Target, the transcription factor Pcc1 from a Candidatus Aenigmatarchaeota archaeon: MHEATLILKCSRPELVKQSLEPDIKNDETVETVLNVKNDVLEIVIKSKKLNYLKAVINSYISTVNMLEEVDKIG

Starting binder, a nanobody: QVQLQESGGGLVEAGGSLRLSCLGSGLISSFDVVGWFRQAPGKEREFVASIFIINDSTNYADSVKGRFTISRDNAKNTVYLQMSSLKPEDTAVYYCAGASADGPAVWGQGTQVTVSS

Backbone model:
């Protein structure tokens, strides 16, 4: 089991968590948990497959980047 | 770089349905994530829905859960937003966006959705 923890500073971490929180499930191939502490969004991702873990990490980073661009647009 | 073009917006009565399309000039599968956002007059642009390219995992804003569905069709190089049970407060310009780890997000020009009461 491979595990990654992302620690991301966000301007509105609770809003980002609401936007990204899995609605119903961690599927059989990946498990994801989101937490907010202070101004930091923590994303814990677990997967049996390292390449899949990498792809999911990139997906969350790209999504946070997209959401932060929206805040700049305003 | 991939460019995105939204279509399918228009005028629809409350309770109605509409399907938005987001077409890429290059492969949408090159993104990590594609999302829909919206901006009503005088308001900030807000997240609506997203889909992860790796596994088609979806996320929705609370305000649209159960009413909107994001999906994609790789053969048509298109991401869809199926909107149902539309309300006047859904009135906005809807934007498609794609993002990857390699650079800034790509945004379409937007399509207007107007829901009449």
């Amino acid at each position: 089991m491979h595990e990654a923890t992302l620690i991301l500073k966000c301007s509105r971490p609770e809003l980002v968590k609401q936007s990204l929180e899995p609605d119903i499930k961690n599927d059989e191939t990946v498990e994801t948990v989101l937490n907010v502490k202070n101004d930091v969004l923590e994303i814990v991702i677990k997967s049996k497959k390292l390449n899949y873990l990498k792809a999911v990490i990139n997906s969350y980073i790209s999504t946070v980047n997209m959401l932060e661009e929206v805040d700049k647009i305003g | 770089q991939v460019q995105l073009q939204e279509s399918g917006g228009g005028l629809v009565e409350a309770g109605g349905s509409l399907r938005l399309s987001c077409l890429g000039s290059g492969l949408i599968s090159s993104f990590d994530v594609v999302g829909w956002f919206r901006q009503a007059p005088g308001k900030e642009r807000e997240f609506v829905a997203s889909i992860f390219i790796i596994n088609d995992s979806t996320n929705y804003a609370d305000s649209v859960k159960g009413r909107f569905t994001i999906s994609r069709d790789n053969a048509k190089n298109t991401v869809y937003l199926q909107m149902s049970s539309l309300k006047p407060e859904d009135t906005a310009v809807y934007y498609c966006a794609g993002a990857s780890a390699d650079g800034p997000a790509v945004w379409g020009q937007g399509t207007q959705v107007t829901v009449s009461s």

The site was mostly helical. One stretch of the target ran from Y52 to V70 and included the hydrophobic M66 and L67, with a second patch around L20 and D23. The nanobody met it with all three CDRs and with framework residues such as F37, F47 and W107.

Every structure and effect on binding here came from computational prediction, and none was measured. Numbering is sequential along each chain, and substitutions are always in the binder. Each variant was compared with the reference, meaning the best design up to that point.

## Variant 1: N55D, D56G

In CDR2, N55 hydrogen-bonded to and packed against target Y52, while D56 had no steady contact. Predicted affinity was essentially unchanged, and the starting design remained the reference. D55 made the same contacts, probably because aspartate resembles asparagine in shape and also accepts hydrogen bonds. G56 stayed off the target.

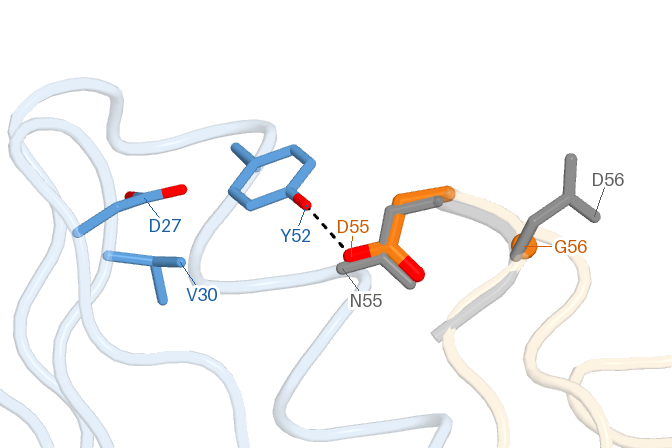
N55D and D56G near target D27, V30 and Y52, with old side chains in gray, new ones in orange and target residues in blue. The close-ups each come from a single predicted structure, whose polar contacts are dashed; a bond that most other predictions lack is treated as absent in the text.

## Variant 2: I54G, N59F, S100G, A105V

In CDR2, I54 packed on target Y52 and A55, and N59 on target L20. In CDR3, S100 grazed target S62, and the A105 backbone hydrogen-bonded to target E69. This variant was predicted to bind better and became the reference, carrying all four substitutions forward.

F59 covered target L20 and D23, and V105 lay against target N65, M66 and E69. Both glycines made only marginal contact. The added hydrophobic surface may have outweighed the lost isoleucine packing, but the contributions could not be separated.

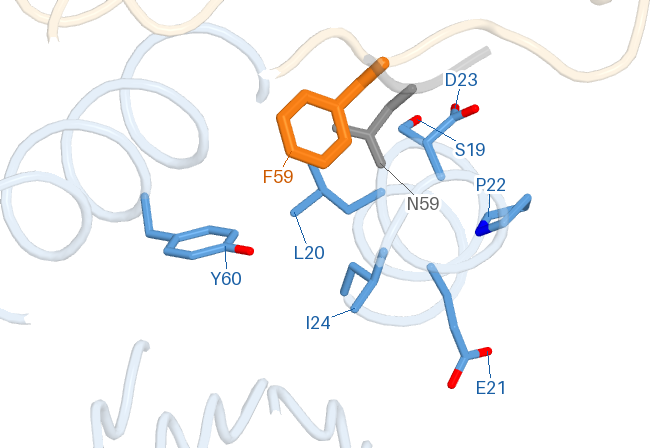
N59F among target S19, L20, D23, I24 and Y60.

## Variant 3: T58A, V105E

T58 in CDR2 only brushed target D23, whereas V105 packed on target N65, M66 and E69. The calculation strongly disfavored the pair. A58 remained peripheral, but E105 put a negative charge beside target E69 and lost the other packing. Repulsion was the likeliest cause, though framework R45 also left target V70 and I73.

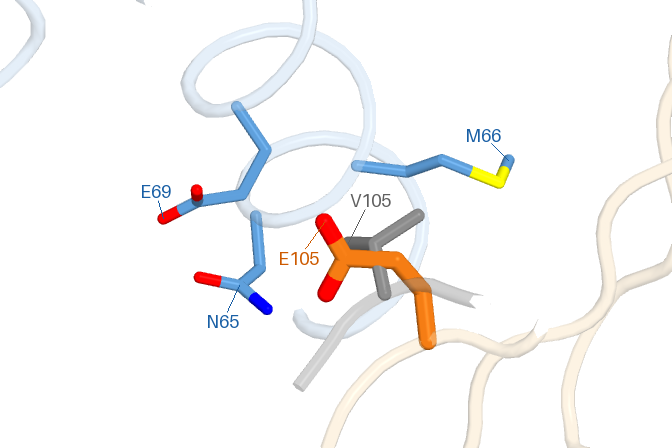
V105E beside target N65, M66 and E69.

## Variant 4: V33Y, A99S

V33 in CDR1 rested on target S62 and M66, and A99 in CDR3 on target S62. Predicted affinity fell sharply, and the model could not place the binder with confidence. Tyrosine may have been too large for the space against the helix, although the serine could also have contributed.

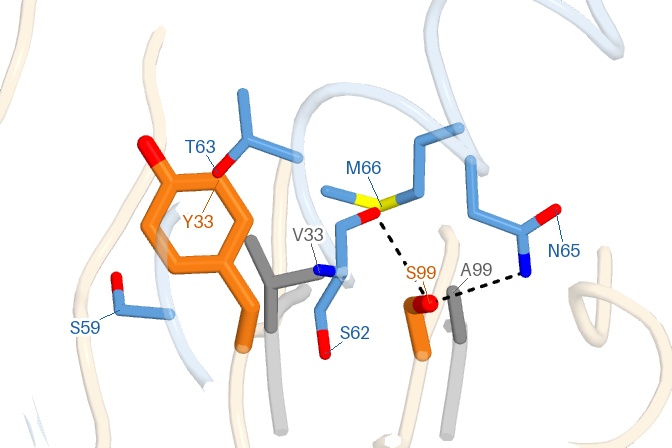
V33Y and A99S near target S62, T63 and M66.

## Variant 5: F59M, A97L

F59 packed on target L20 and D23, and A97 in CDR3 on target M66. By the model, this variant was much less likely to bind. No reliable complex emerged, so losing the flat ring and crowding target M66 with leucine were both only possible explanations.

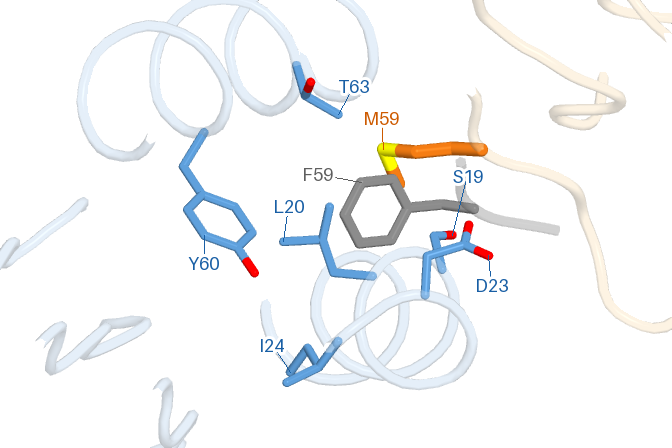
F59M near target L20, D23 and Y60.

## Variant 6: F59L

Here the ring lying on target L20 and D23 was the only thing replaced. That alone was predicted to weaken binding greatly. L59 packed on target D23 and made a backbone hydrogen bond to it, but no longer reached target L20. Hydrophobicity by itself was apparently insufficient, and the patch seemed to need phenylalanine's reach and broad face.

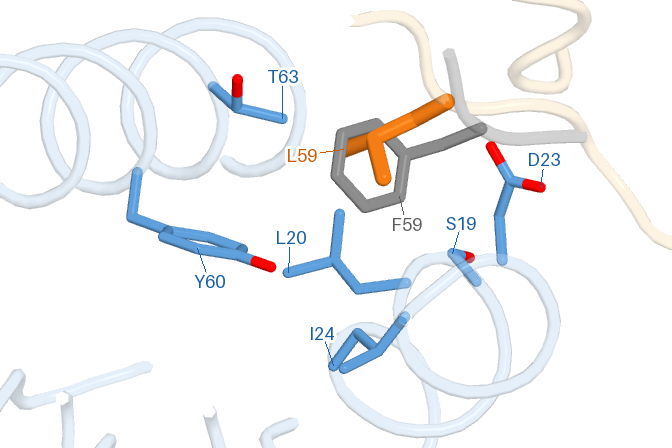
F59L near target L20, D23 and I24.

## Variant 7: F59K, A101P, G103L, V105I

F59 covered target L20 and D23. In CDR3, A101 and G103 skimmed target S62 and N65 respectively, and V105 packed on target N65, M66 and E69. The variant was predicted to bind far worse and had no dependable pose. Losing F59 might have been enough, but proline and the replacement of a glycine could also have distorted CDR3.

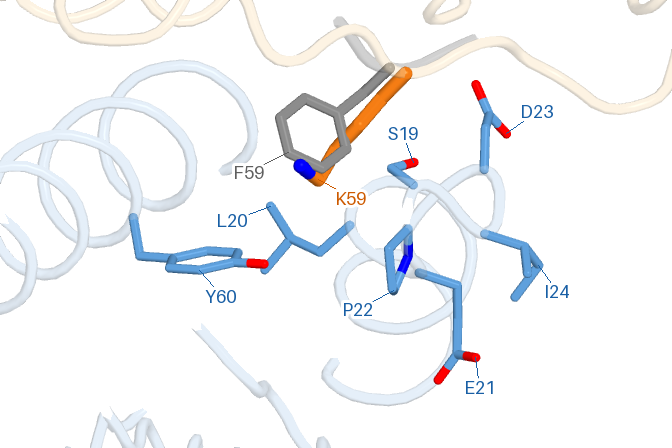
F59K near target L20, P22 and D23.

## Variant 8: T58H, A97W

T58 lay at the edge of target D23, and A97 touched target M66. Predicted affinity dropped steeply. H58 stayed marginal and W97 still packed on target M66, but binder V33, F37 and R45 lost their contacts with target M66, L67 and V70 respectively. The bulky indole may have pushed its neighbours off the helix.

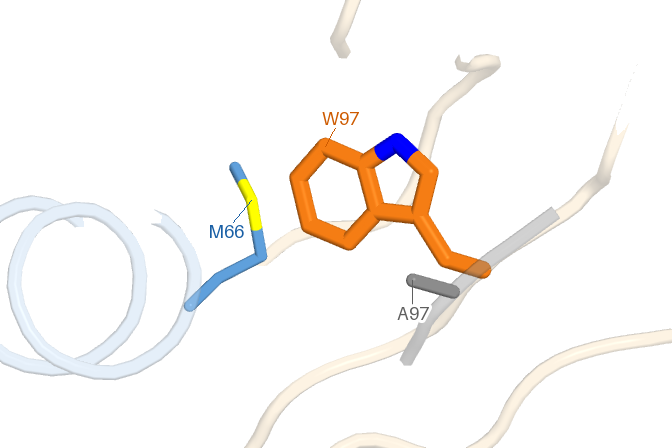
A97W against target M66.

## Variant 9: G35Y, F52Y

G35 in CDR1 made slight contact with target M66, and F52 in CDR2 packed on target S59 and Y60. These substitutions were heavily disfavored by the calculation, which settled on no convincing arrangement. A tyrosine probably had little room where glycine had been, and the added hydroxyl at binder position 52 may have fitted poorly too.

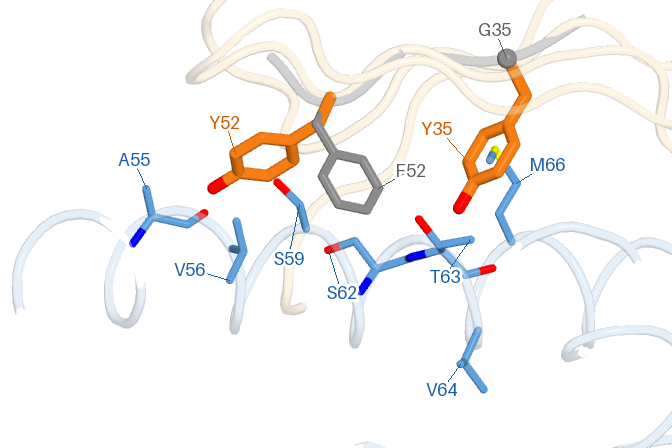
F52Y and G35Y, laid onto the earlier design's pose, near target S59, T63 and M66.

## Variant 10: N55D, G100R

In the reference, N55 only grazed target Y52 and V56, and G100 did the same to target S62 and N65. The pair was predicted to strengthen binding, and both were kept in the new reference.

D55 hydrogen-bonded to target Y52 and packed on it and on target V56. The backbones of R100 and G103 bonded to target N65, and binder A101 met target I61. N55D had made no difference in variant 1, alongside D56G, so the gain may have come from arginine settling CDR3, or from aspartate mattering more once I54 was gone.

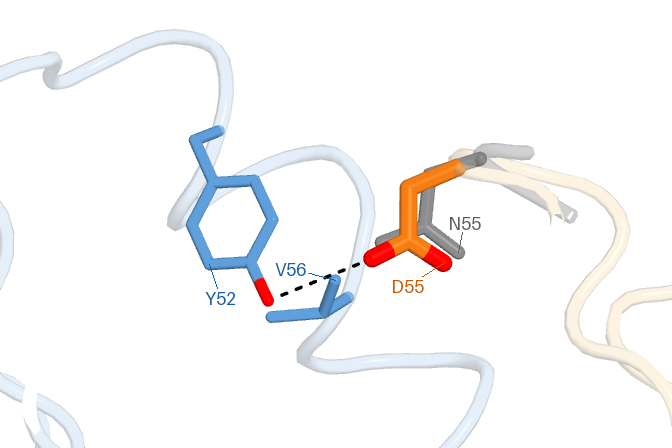
N55D beside target Y52 and V56.

## Variant 11: G54I

G54 made only glancing contact with target A55 and S59. With the original isoleucine restored, predicted affinity rose, and this variant became the reference. I54 packed on target Y52 and A55, and framework W107 gained a hydrogen bond to target E69, though the R100 backbone bond was lost. The branched side chain probably covered hydrophobic surface that glycine left bare, suggesting that variant 2 had improved despite I54G.

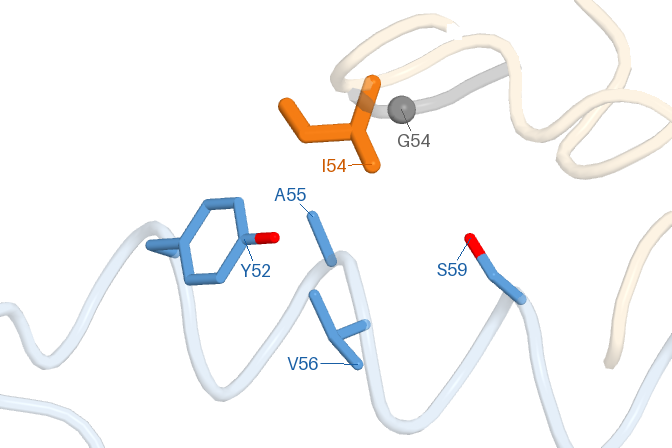
G54I near target Y52, A55, V56 and S59.

## Variant 12: V33N, F52N, T58K, F59K

V33 packed on target S62 and M66, F52 on target S59 and Y60, and F59 on target L20 and D23, which T58 just brushed. The model rated this variant far less likely to bind and gave no trustworthy pose. Making three hydrophobic interface residues polar or charged plausibly removed too much packing.

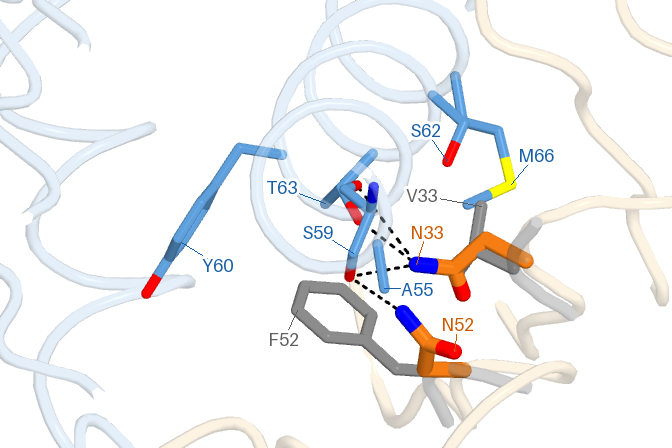
V33N and F52N near target S59, Y60, S62 and M66.

## Variant 13: F52L, F59N, R100S, V105A

F52 rested on target S59 and Y60, F59 on target L20 and D23, and V105 on target N65, M66 and E69. R100 lightly touched target S62 and N65. A large fall in affinity was predicted.

L52 lost target Y60, A105 packed only on target M66, and S100 stayed marginal. N59 still reached both partners, though with a smaller, polar side chain. Removing both aromatic rings was a likely cause.

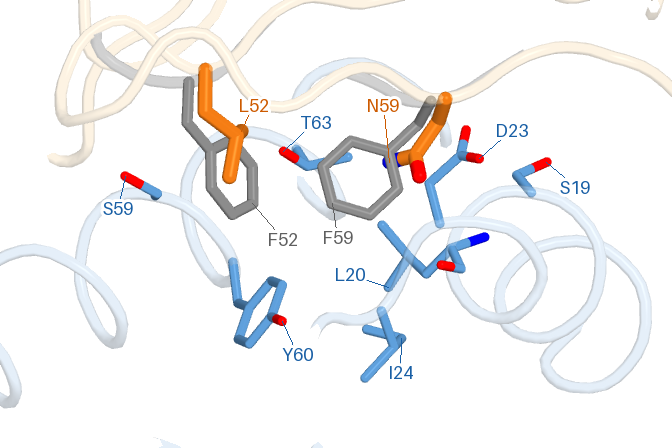
F59N and F52L near target L20, D23, S59 and Y60.

## Variant 14: V105A

V105 lay against target N65, M66 and E69. Alanine was predicted to bind about equally well, so the reference kept valine. A105 traded that packing for a backbone hydrogen bond to target E69, while binder A97 picked up target M66. Valine thus seemed dispensable, which pointed to the other substitutions in variant 13.

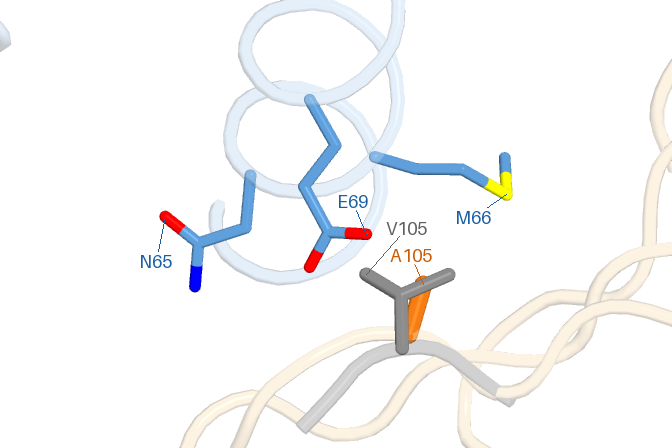
V105A beside target N65, M66 and E69.

## Variant 15: V33F, A99V

V33 and A99 both packed on target S62 and M66. Enlarging them was predicted to weaken binding severely, and the binder's placement became uncertain. As in variant 4, the result suggested little spare room against the helix, without showing which position was responsible.

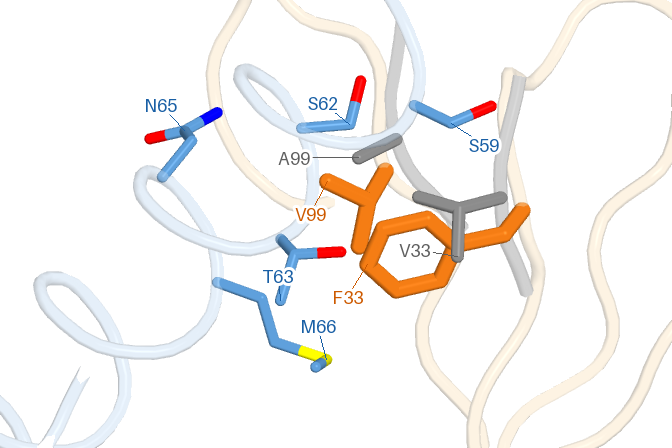
V33F and A99V near target S62, T63 and M66.

## Variant 16: F52M, D102F

F52 packed on target S59 and Y60, while D102 in CDR3 had no lasting contact. The variant was predicted to bind much worse. M52 kept both partners and F102 stayed off the target, though binder D55 lost its packing on target Y52. The contacts did not explain so large a drop. Flexible methionine may have been a poor stand-in for a rigid ring.

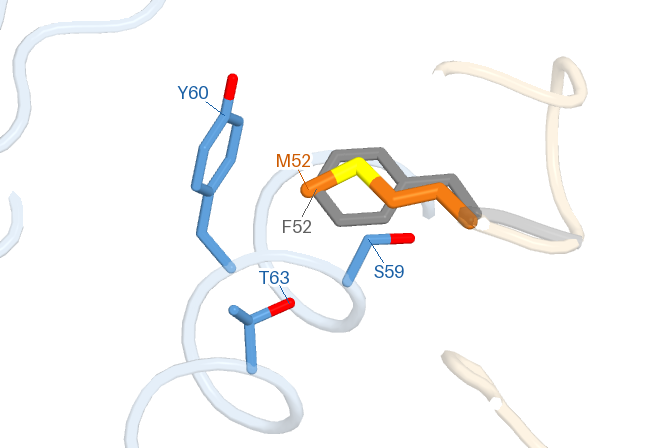
F52M near target S59, Y60 and T63.

## Variant 17: V33T, F52L, T58M, G103Y

V33 sat on target S62 and M66, and F52 on target S59 and Y60. T58 and G103 grazed target D23 and N65 respectively. The calculation came out strongly against this combination.

T33 kept valine's contacts and added target T63, while M58 and Y103 remained peripheral. L52 again missed target Y60, and binder D55 again lost packing on target Y52, hinting that the F52 ring helped position CDR2.

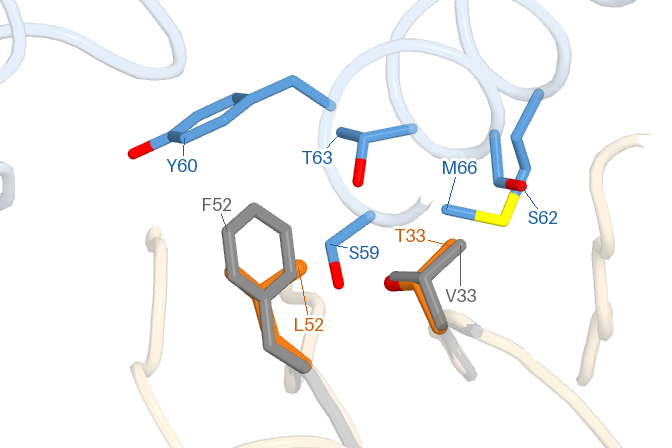
V33T and F52L near target S59, Y60, T63 and M66.

## Variant 18: D32N, F59I, R100W, G103N

D32 in CDR1 packed on target N58 and hydrogen-bonded to target S62, and F59 covered target L20 and D23. R100 skimmed target S62 and N65, and G103 the latter. Predicted affinity was far lower.

N32, I59 and N103 kept the same partners, and the W100 backbone bonded to target S62. Binder F47 lost target S19, and W107 its packing on target E69. No cause stood out, although the result fitted a preference for phenylalanine at binder position 59.

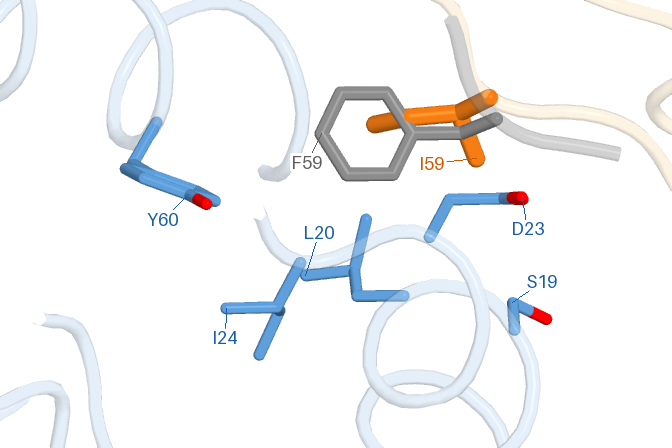
F59I near target S19, L20 and D23.

## What the predictions favored

The best design was variant 11: QVQLQESGGGLVEAGGSLRLSCLGSGLISSFDVVGWFRQAPGKEREFVASIFIIDDSTFYADSVKGRFTISRDNAKNTVYLQMSSLKPEDTAVYYCAGARADGPVVWGQGTQVTVSS

It differed from the start by N55D, N59F, S100R and A105V, and was predicted to bind far better, with a confidently modelled interface.

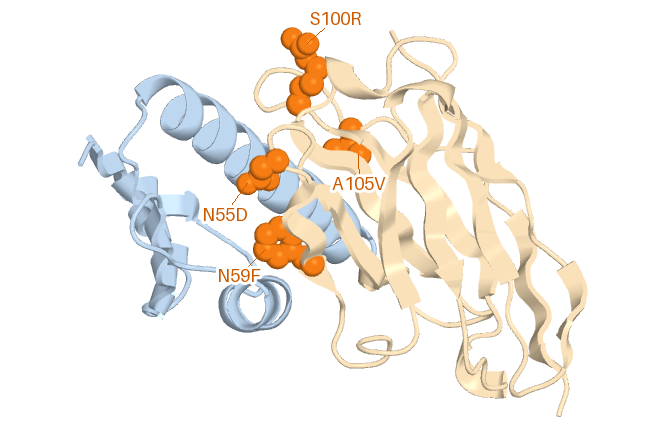
The final complex, with the target in pale blue, the binder in pale orange and side chains that differ from the start as orange spheres.

The predictions favored a hydrophobic CDR2. The clearest evidence, from single substitutions, was for F59 over target L20 and D23 and for I54 on target Y52 and A55. F52 on target S59 and Y60 also appeared important, though it was never changed alone. D55, hydrogen-bonded to target Y52, and R100 were favored as a pair.

Around target S62 and M66, the model preferred the small residues already at binder positions 33, 35, 97 and 99, judging from combined substitutions. Position 105 accepted valine or alanine. The framework was never varied but supplied much of the interface: F37, F47 and W107 packed along target L67 and V70, while E44 and K65 formed salt bridges with target R12 and D23.

The changes to avoid, by these predictions, were replacing either CDR2 phenylalanine, stripping the side chain from position 54, adding bulk near target M66, and placing a negative charge beside target E69.